The target was ribosomal protein S18-alanine N-acetyltransferase from Cyanophyceae.

Target sequence: MSAETEPQTPELPQAQLLGPDQLEACLALDQASLAGLWTQEQWQQELSQSDRLCMGLLVDQHLIAVACGWLVVDELQISAVAVAPDQRRQGHGRHVLIALLQEAGRRGAASATLEVSPANTAATTLYERCGFSTQGIRRGYYRNGDDALIQWARLQDTEAVRIAAHS

Starting minibinder sequence: MKKAENELISVVINDDDDEKAKKFLEANYDEFKKEGFTADSLAEMVKKYPEHSDVFSFLLRAYRTNYYQ

Computed backbone of the complex, before any changes:
């Protein structure tokens, strides 16, 4: 009797556009990773509108990362990128952000913008590696009085376009 | 009816100054909510006023970040 080793099927999580059926999962991820960025009613709106894009990574039906943005005319306004705390440092934030940029690109986005705390070096590093650059600082941007970095990318210069061009 | 919204539009058109517009929105936030102002209102302004779309886009991002709750 021989032990057979089956070829390992790649279990690469694939990003997908989220709909309202993921509301509870988004709320849980928001509480765990974003400190309650949006209420249930706001998440419902973000998940139900065609120009409000939420890309998610699911592993075994569990939502482990999300990236959300609103495409207004030809600019994607990124509003959330979150990774489950126990799933960090595995490239999931980059994966879901690239998926969001690619989906926005298919829908006609020419650029993307976001705001981020200067103190959030993990996020700023991620965005810079994906092709964003800092355009400036907005003093007192957040409700608590904190400053924000304004980061912007032309979609053609992002990692999302480079990856799509090589595939 | 939409007095605060019309004043915001006037502030943006007259000065094209995103920080001034943000301060006006913040100072009058309760009145904006009373009139039914939403993030969709700002997204419509981005489309309707292309010469000022950078200001309205900034306001939309700030609104969703700080006041959408």
């Amino acid at each position: 009797m021989s032990a057979e080793t089956e070829p390992q099927t790649p279990e690469l999580p694939q990003a997908q556009l989220l709909g309202p059926d993921q509301l509870e999962a988004c709320l849980a991820l928001d509480q765990a990773s974003l400190a309650g960025l949006w209420t249930q009613e706001q998440w419902q709106q973000e998940l139900s509108q065609s120009d409000r894009l939420c890309m998610g990574l699911l592993v075994d039906q569990h939502l482990i990362a999300v990236a959300c943005g609103w495409l207004v005319v030809d600019e994607l306004q990124i509003s959330a990128v979150a990774v489950a705390p126990d799933q960090r440092r595995q490239g999931h934030g980059r994966h879901v952000l690239i998926a969001l940029l690619q989906e926005a690109g298919r829908r006609g986005a020419a650029s993307a913008t976001l705001e981020v705390s200067p103190a959030n070096t993990a996020a700023t590093t991620l965005y810079e590696r994906c092709g964003f650059s800092t355009q400036g600082i907005r003093r007192g941007y957040y409700r608590n009085g904190d400053d924000a970095l304004i980061q912007w990318a032309r979609l053609q210069d992002t990692e999302a376009v480079r990856i799509a061009a090589h595939s | 009816m939409k007095k605060a919204e019309n004043e915001l539009i006037s502030v943006v058109i007259n000065d094209d100054d995103d920080e001034k517009a943000k301060k006006f929105l913040e100072a009058n936030y309760d009145e904006f909510k009373k009139e039914g102002f939403t993030a969709d209102s700002l997204a419509e302004m981005v489309k309707k006023y292309p010469e000022h779309s950078d200001v309205f886009s900034f306001l939309l991002r700030a609104y969703r970040t700080n006041y959408y709750q």

All structures and binding effects described here were predicted by computation, not measured in the laboratory.

The first trial introduced F58I/R61Q, which, according to the prediction, made the binder worse at holding the target. Both positions lay in the binder's fourth helix. F58 had rested against the target's R138 and Y141, whereas isoleucine reached only R138. Glutamine at 61 replaced salt bridges to the target's E75 and E115 with a hydrogen bond to E115. Losing either the aromatic ring or the charge could have been costly, and both mutations were discarded.

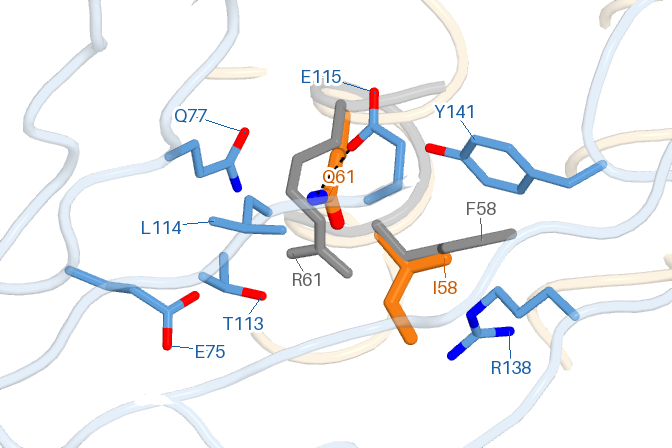
F58I/R61Q near target residues E75, E115, R138 and Y141, with old side chains in gray, new ones in orange and the target's residues in blue. In every panel, a dashed line is a polar contact in that particular model; a bond that most other predictions lack is treated as absent in the text.

T65M, further along the same helix, was flagged as a possible loss of affinity relative to the starting design. Methionine touched the same target residues as threonine, Y141 and Y142, so the contacts offered no direct explanation. The longer side chain may have been harder to accommodate beside the two rings. It was not retained.

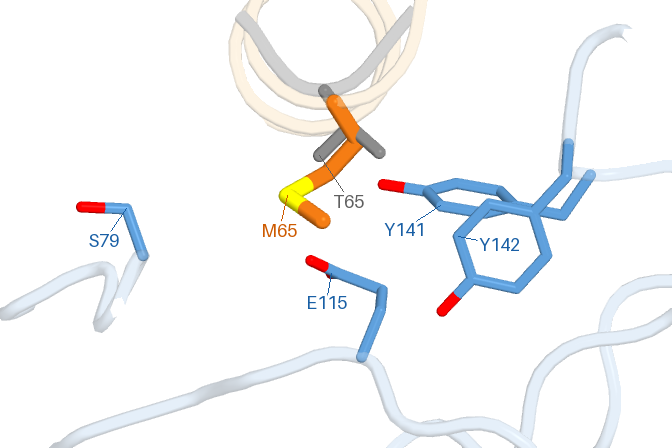
T65M beside the target's Y141 and Y142.

Following E19D/F58L, the binder was predicted to bind more weakly than the starting design. E19, in its second helix, had formed a salt bridge with the target's R138, which the shorter aspartate did not maintain. Leucine at 58, like isoleucine before it, kept R138 but lost Y141. This suggested a role for the phenylalanine ring, although neither substitution at 58 was tested alone. The pair was dropped.

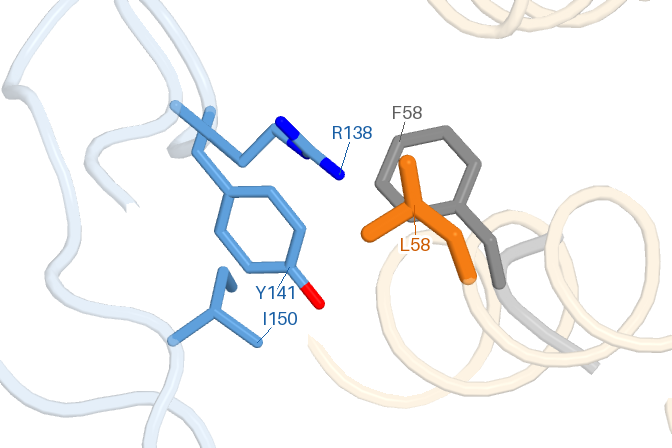
F58L with the target's R138, Y141 and I150.

With Y68I, in the binder's terminal loop, modelled binding moved neither up nor down to any clear degree. Isoleucine preserved the packing and backbone hydrogen bond with the target's Q42, but gave up the tyrosine's contact with W38 and hydrogen bond to R52. These interactions apparently contributed little on balance, and the starting design remained the best so far.

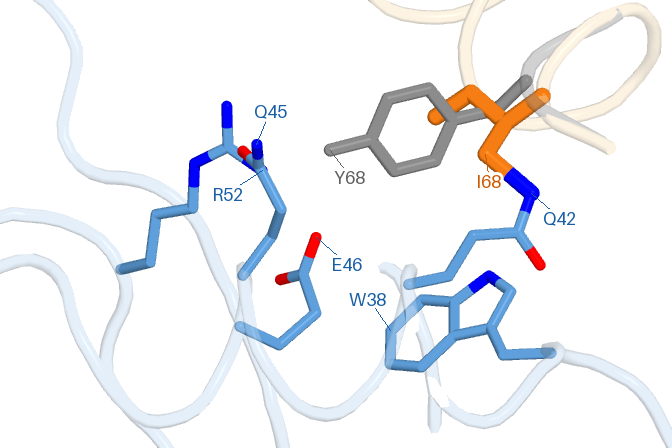
Y68I near the target's W38, Q42 and R52.

With S57L, the binder was expected to bind more tightly. The serine, in the fourth helix, had only grazed the target's E75 and Q77. Leucine lay against V72 and E75, and its backbone formed a hydrogen bond to Q77. Elsewhere, the binder's R61 gained contact with the target's L114 but lost a backbone hydrogen bond to Y141. A larger nonpolar side chain probably covered surface that serine had left exposed, and S57L was carried forward.

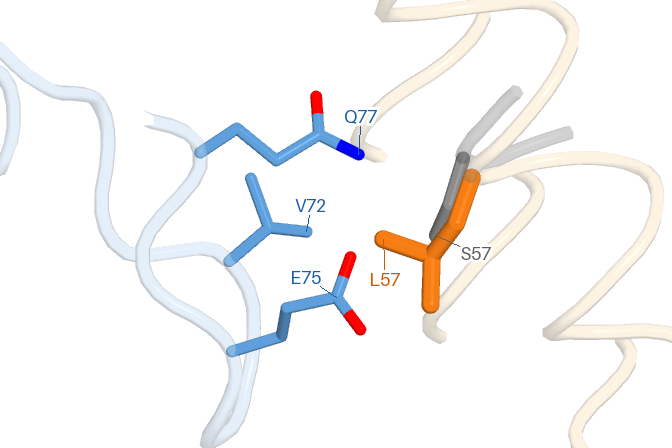
S57L against the target's V72, E75 and Q77.

The next trial added T65A, which the prediction indicated made the binder better at holding the target. In the S57L design, threonine had hydrogen-bonded to the target's E115 and touched both Y141 and Y142; alanine touched only Y142. The improvement therefore came with fewer contacts. Together with the methionine result, this suggested a cramped site, where a small, helix-favoring residue was worth more than the hydrogen bond. The design carrying S57L/T65A became the best so far.

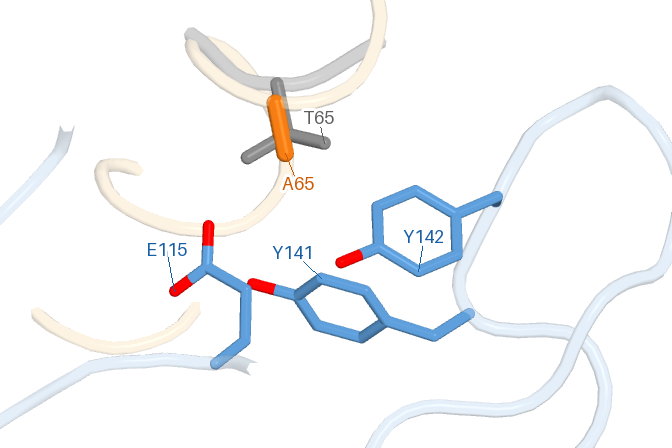
T65A with the target's E115, Y141 and Y142.

E19Q was flagged as probably making little difference to affinity. Neutral glutamine gave up the salt bridge to the target's R138 and only brushed R138 and R139. The bridge thus appeared dispensable, perhaps because the binder's neighboring D18 could pair with the same arginine. This also made F58L the more likely, though unproven, cause of the earlier E19D/F58L result. E19 was kept.

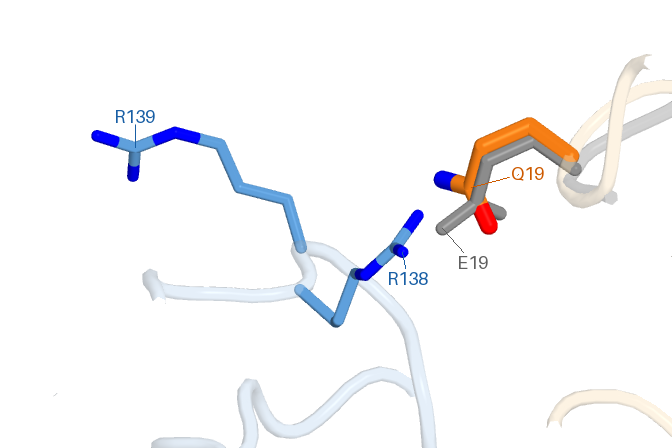
E19Q near the target's R138 and R139.

Following Y68I, now made in the S57L/T65A design, predicted binding was about as strong as before. Here the tyrosine had touched the target's W38, Q42 and E46 and made hydrogen bonds to Q42, Q45, E46 and R52. Isoleucine retained only the packing against Q42. An extensive network near the end of a chain evidently need not add much, possibly because its polar groups could interact equally well with water. The mutation was not adopted.

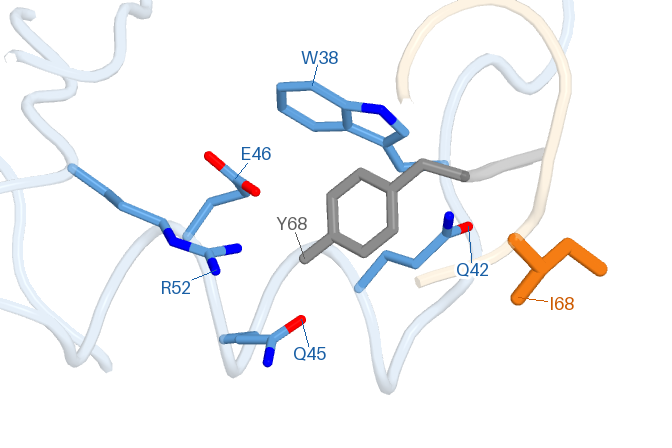
Y68I among the target's W38, Q42, Q45, E46 and R52.

A65W moved modelled binding sharply downward relative to the best design so far. Tryptophan reached the target's L37 and Y141 in addition to Y142, the only partner of the alanine. The extra contacts did not help, and the bulky indole may have kept the helix from seating well against the target. This agreed with the earlier preference for a small residue, and A65 stayed.

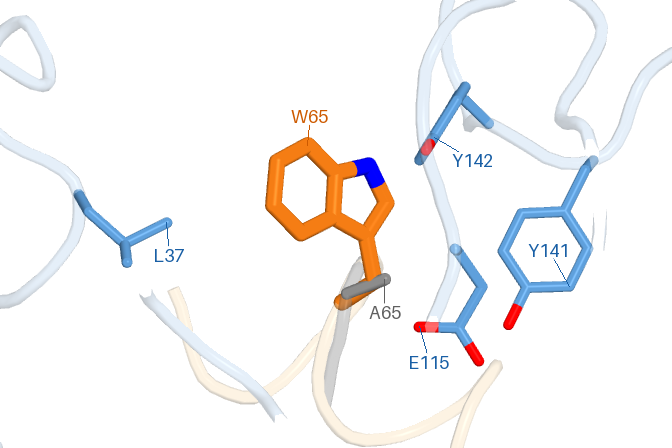
A65W near the target's L37, Y141 and Y142.

With A43L, in the binder's third helix, binding was expected to be less tight. Alanine had sat against the target's W70, whereas leucine met V72 instead, and the binder's D40 also lost its contact with W70. The longer side chain may have held this helix away from the tryptophan. The mutation was rejected.

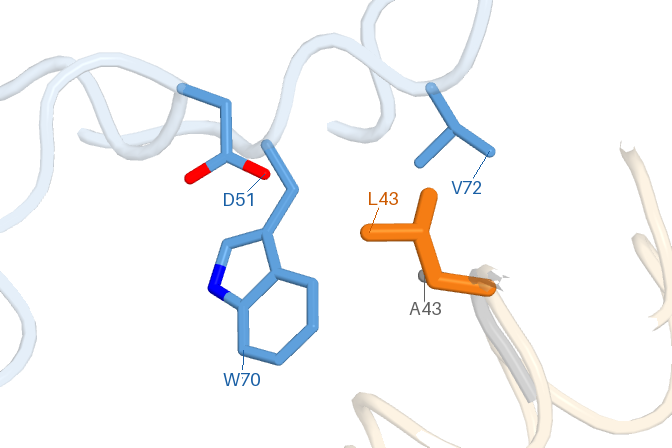
A43L with the target's W70 and V72.

According to the prediction, R64H left the binder no better or worse at holding the target. The arginine, in the fourth helix, had formed a salt bridge with the target's E46 and lain against W70, but it also sat close to the positively charged R52. Histidine kept the W70 contact, hydrogen-bonded to E46 and removed the pairing of like charges. Weaker attraction and reduced repulsion may have roughly cancelled, and R64 was retained.

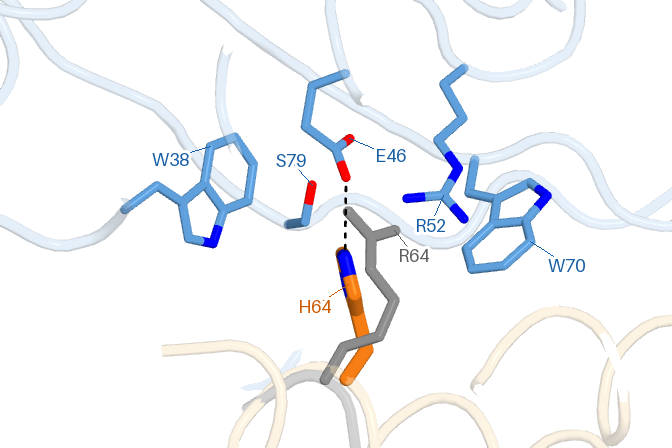
R64H near the target's E46, R52 and W70.

R64Y/N66D was flagged as a possible large loss of affinity. Tyrosine at 64 touched the target's W38, W70 and S79 and exchanged the E46 salt bridge for a hydrogen bond. The binder's N66 had hydrogen-bonded to the backbone of both Y141 and R143 in a target loop, whereas aspartate kept only the R143 bond. Aspartate lacks the amide that lets asparagine donate a hydrogen bond, which might explain the loss, but the bulk of the tyrosine could also have been responsible. Neither mutation was kept.

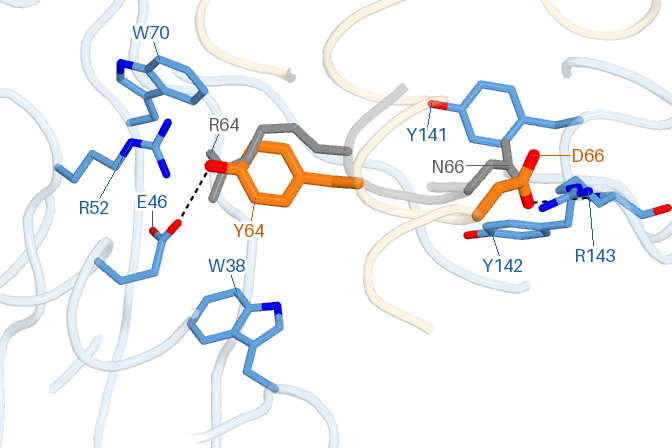
R64Y/N66D with the target's W38, E46, W70, Y141, Y142 and R143.

Following A39I/A62L, the binder was predicted to hold the target more weakly. Both new residues preserved the contacts of the alanines they replaced: position 39, in the third helix, with the target's W70, and position 62, in the fourth, with Y141. Nearby, however, the binder's K22 lost its packing and hydrogen bond with Y141, and its D40 lost W70. Added bulk at either site may have displaced these neighbors, and the pair was set aside.

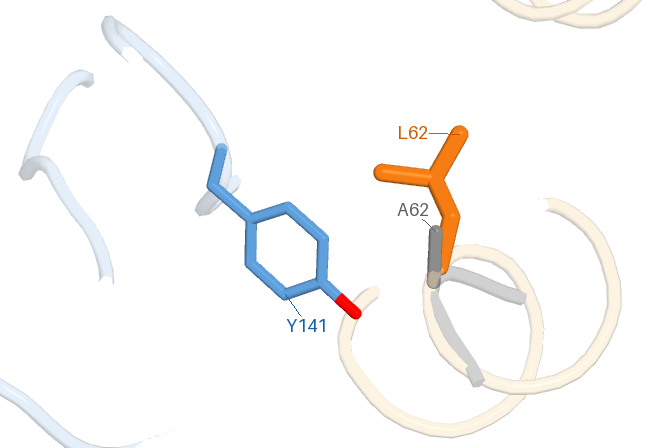
A62L beside the target's Y141.

Per the model, A39L/A65T moved binding downward from the best design so far. Leucine at 39 still touched the target's W70, but the binder's D40 again lost that contact. Threonine at 65 recovered its hydrogen bond to the target's E115 and its packing against Y141. Because threonine had already fared worse than alanine there, the result could not establish a separate penalty for A39L. Both alanines were retained.

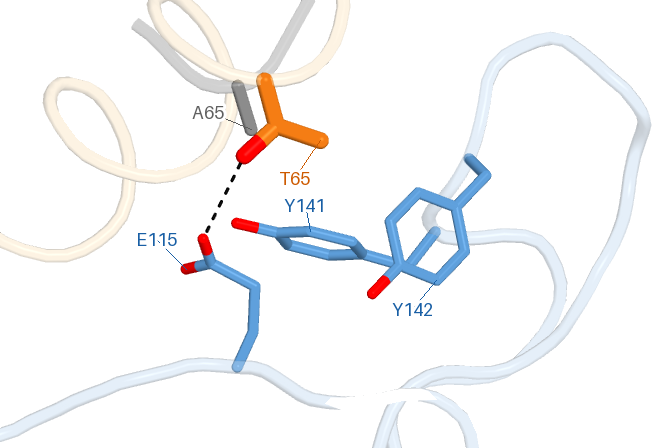
A65T with the target's E115, Y141 and Y142.

With A43P, the binder was expected to bind about as tightly as before. Unlike leucine, the compact proline kept the contact with the target's W70 while also reaching V72. The binder's D40 lost W70 here too, so that loss alone was unlikely to explain the A43L result. Compactness at 43 seemed to matter more, although proline, which often strains a helix, offered no net advantage and was not adopted.

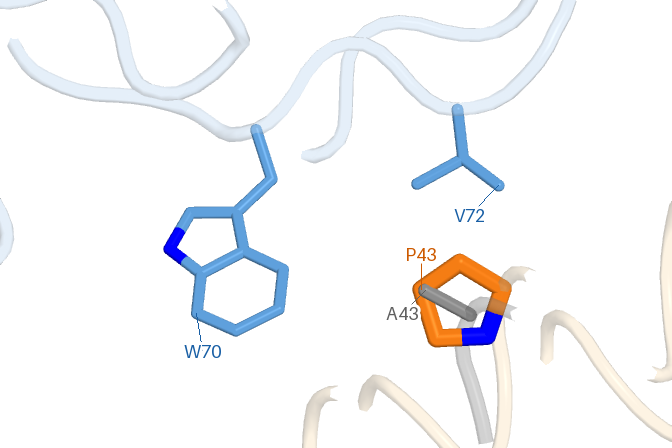
A43P against the target's W70 and V72.

N14E/Q69N, according to the prediction, made the binder better at holding the target. Position 14, in the binder's first helix, had no lasting contact with the target before or after the change. The terminal Q69 had grazed the target's L37, T39 and Q42, and asparagine only grazed Q45. The contacts did not explain the gain, nor could it be assigned to either mutation. Both joined S57L/T65A in the best design so far.

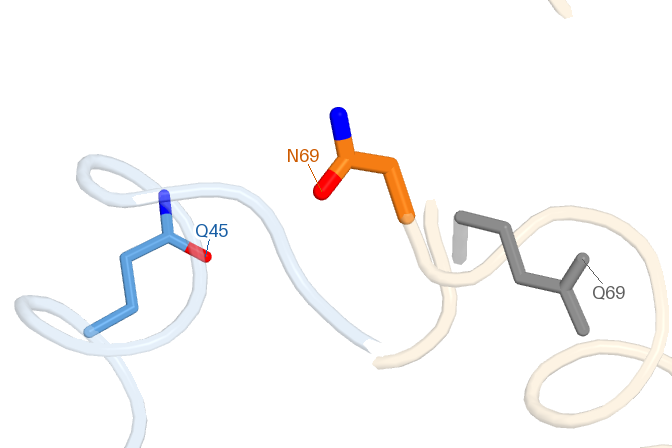
Q69N near the target's Q45, with the old binder superimposed on the new pose.

A62V was flagged as a possible loss of affinity. Valine kept the alanine's packing and backbone hydrogen bond with the target's Y141, but the binder's K22 lost its hydrogen bond to the backbone of that residue, as it had with A39I/A62L. This single mutation supported the inference that position 62 had little room for a side chain larger than alanine. Valine's poor helix propensity may have added to the cost, and it was discarded.

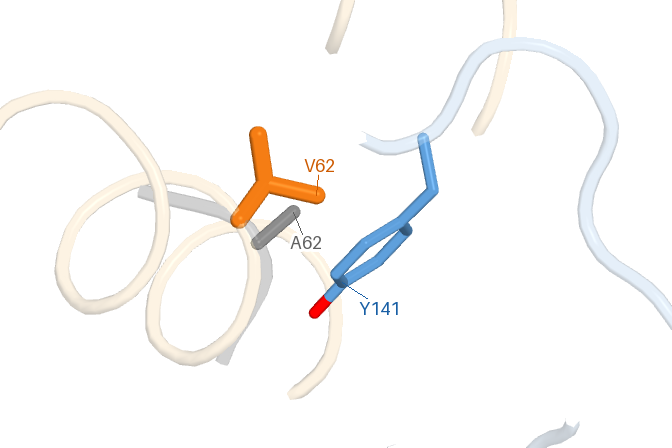
A62V beside the target's Y141.

Following K20I/K23E, predicted binding was much weaker. Neither position, both in the binder's second helix, made a sustained contact with the target in either design. Nevertheless, the binder's E19 lost its salt bridge to the target's R138, K22 its hydrogen bond to Y141, and D40 its contact with W70. Removing two positive charges and adding a negative one may have disturbed the helix or its placement, but the cause remained uncertain. Both lysines were kept.

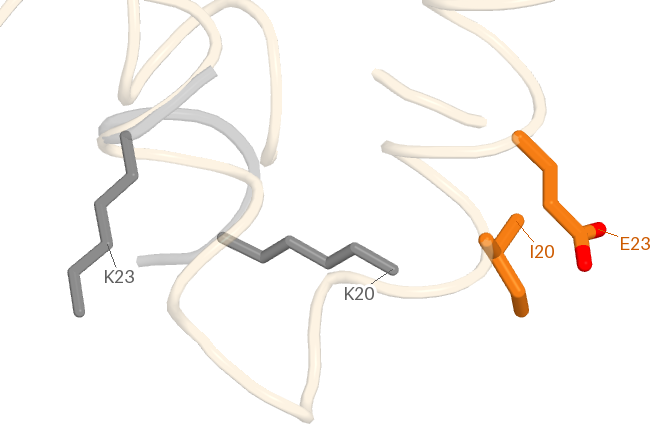
K20I/K23E, with the old binder superimposed on the new pose and no target residue close enough to be drawn.

M1Q moved modelled binding far below that of the best design so far. Neither residue at the binder's first position engaged the target. The binder's E19 lost its bridge to the target's R138 and K22 lost its hold on Y141, while D15 gained a contact with R138. These indirect shifts did not readily explain so large an effect from a terminal residue, and M1 was retained.

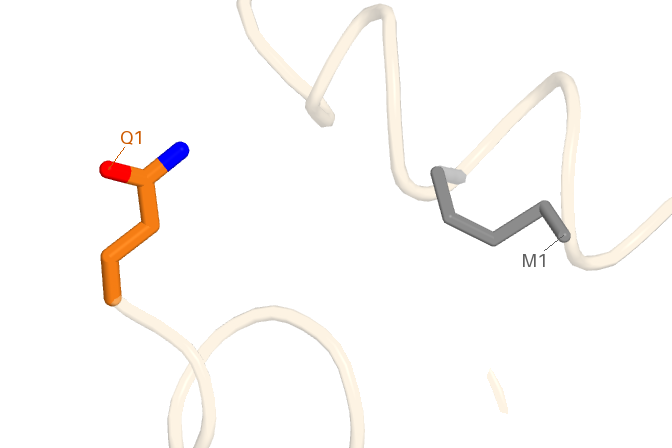
M1Q, with the old binder superimposed on the new pose and no target residue near enough to be shown.

The best design overall carried N14E/S57L/T65A/Q69N. It was predicted to bind far better than the starting design, and its interface was modelled with confidence.

Final sequence: MKKAENELISVVIEDDDDEKAKKFLEANYDEFKKEGFTADSLAEMVKKYPEHSDVFLFLLRAYRANYYN

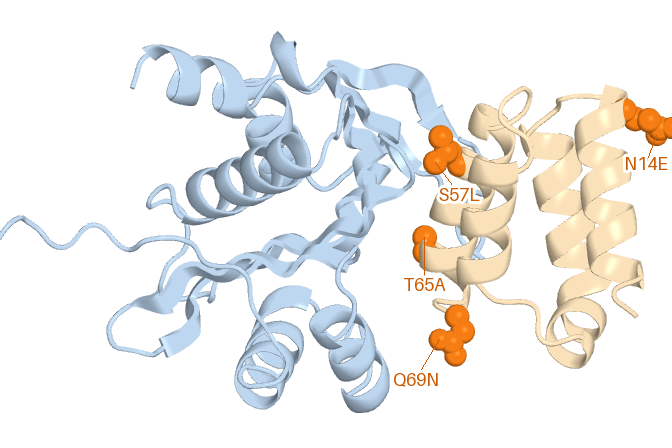
The final complex, with the target in pale blue, the binder in pale orange and the side chains that differ from the start as orange spheres.

Taken together, the predictions favored a binder whose fourth helix fitted closely between the target's strands and its Y141–R143 loop. The clearest preferences were for leucine over serine at binder position 57, against the target's V72 and E75, and for alanine at 62 and 65, beside Y141 and Y142. Position 43 needed a compact residue against the target's W70, which the binder's A39, D40, L60 and R64 also touched.

The predictions also favored retaining an aromatic F58 against the target's R138 and Y141, a positively charged R61 paired with E115, and the amide of N66 bonded to the loop backbone, although these were only ever changed alongside another mutation. The binder's D18 and D40 supplied salt bridges to the target's R138 and R52 but were never varied. Positions 19, 64 and 68 were more permissive, accepting glutamine, histidine and isoleucine, respectively, with little predicted change.

The main thing to avoid was added bulk at binder positions 43, 62 and 65, even where it brought new contacts. The predictions also argued against replacing M1 or the K20/K23 pair on the assumption that residues outside the interface were free to change.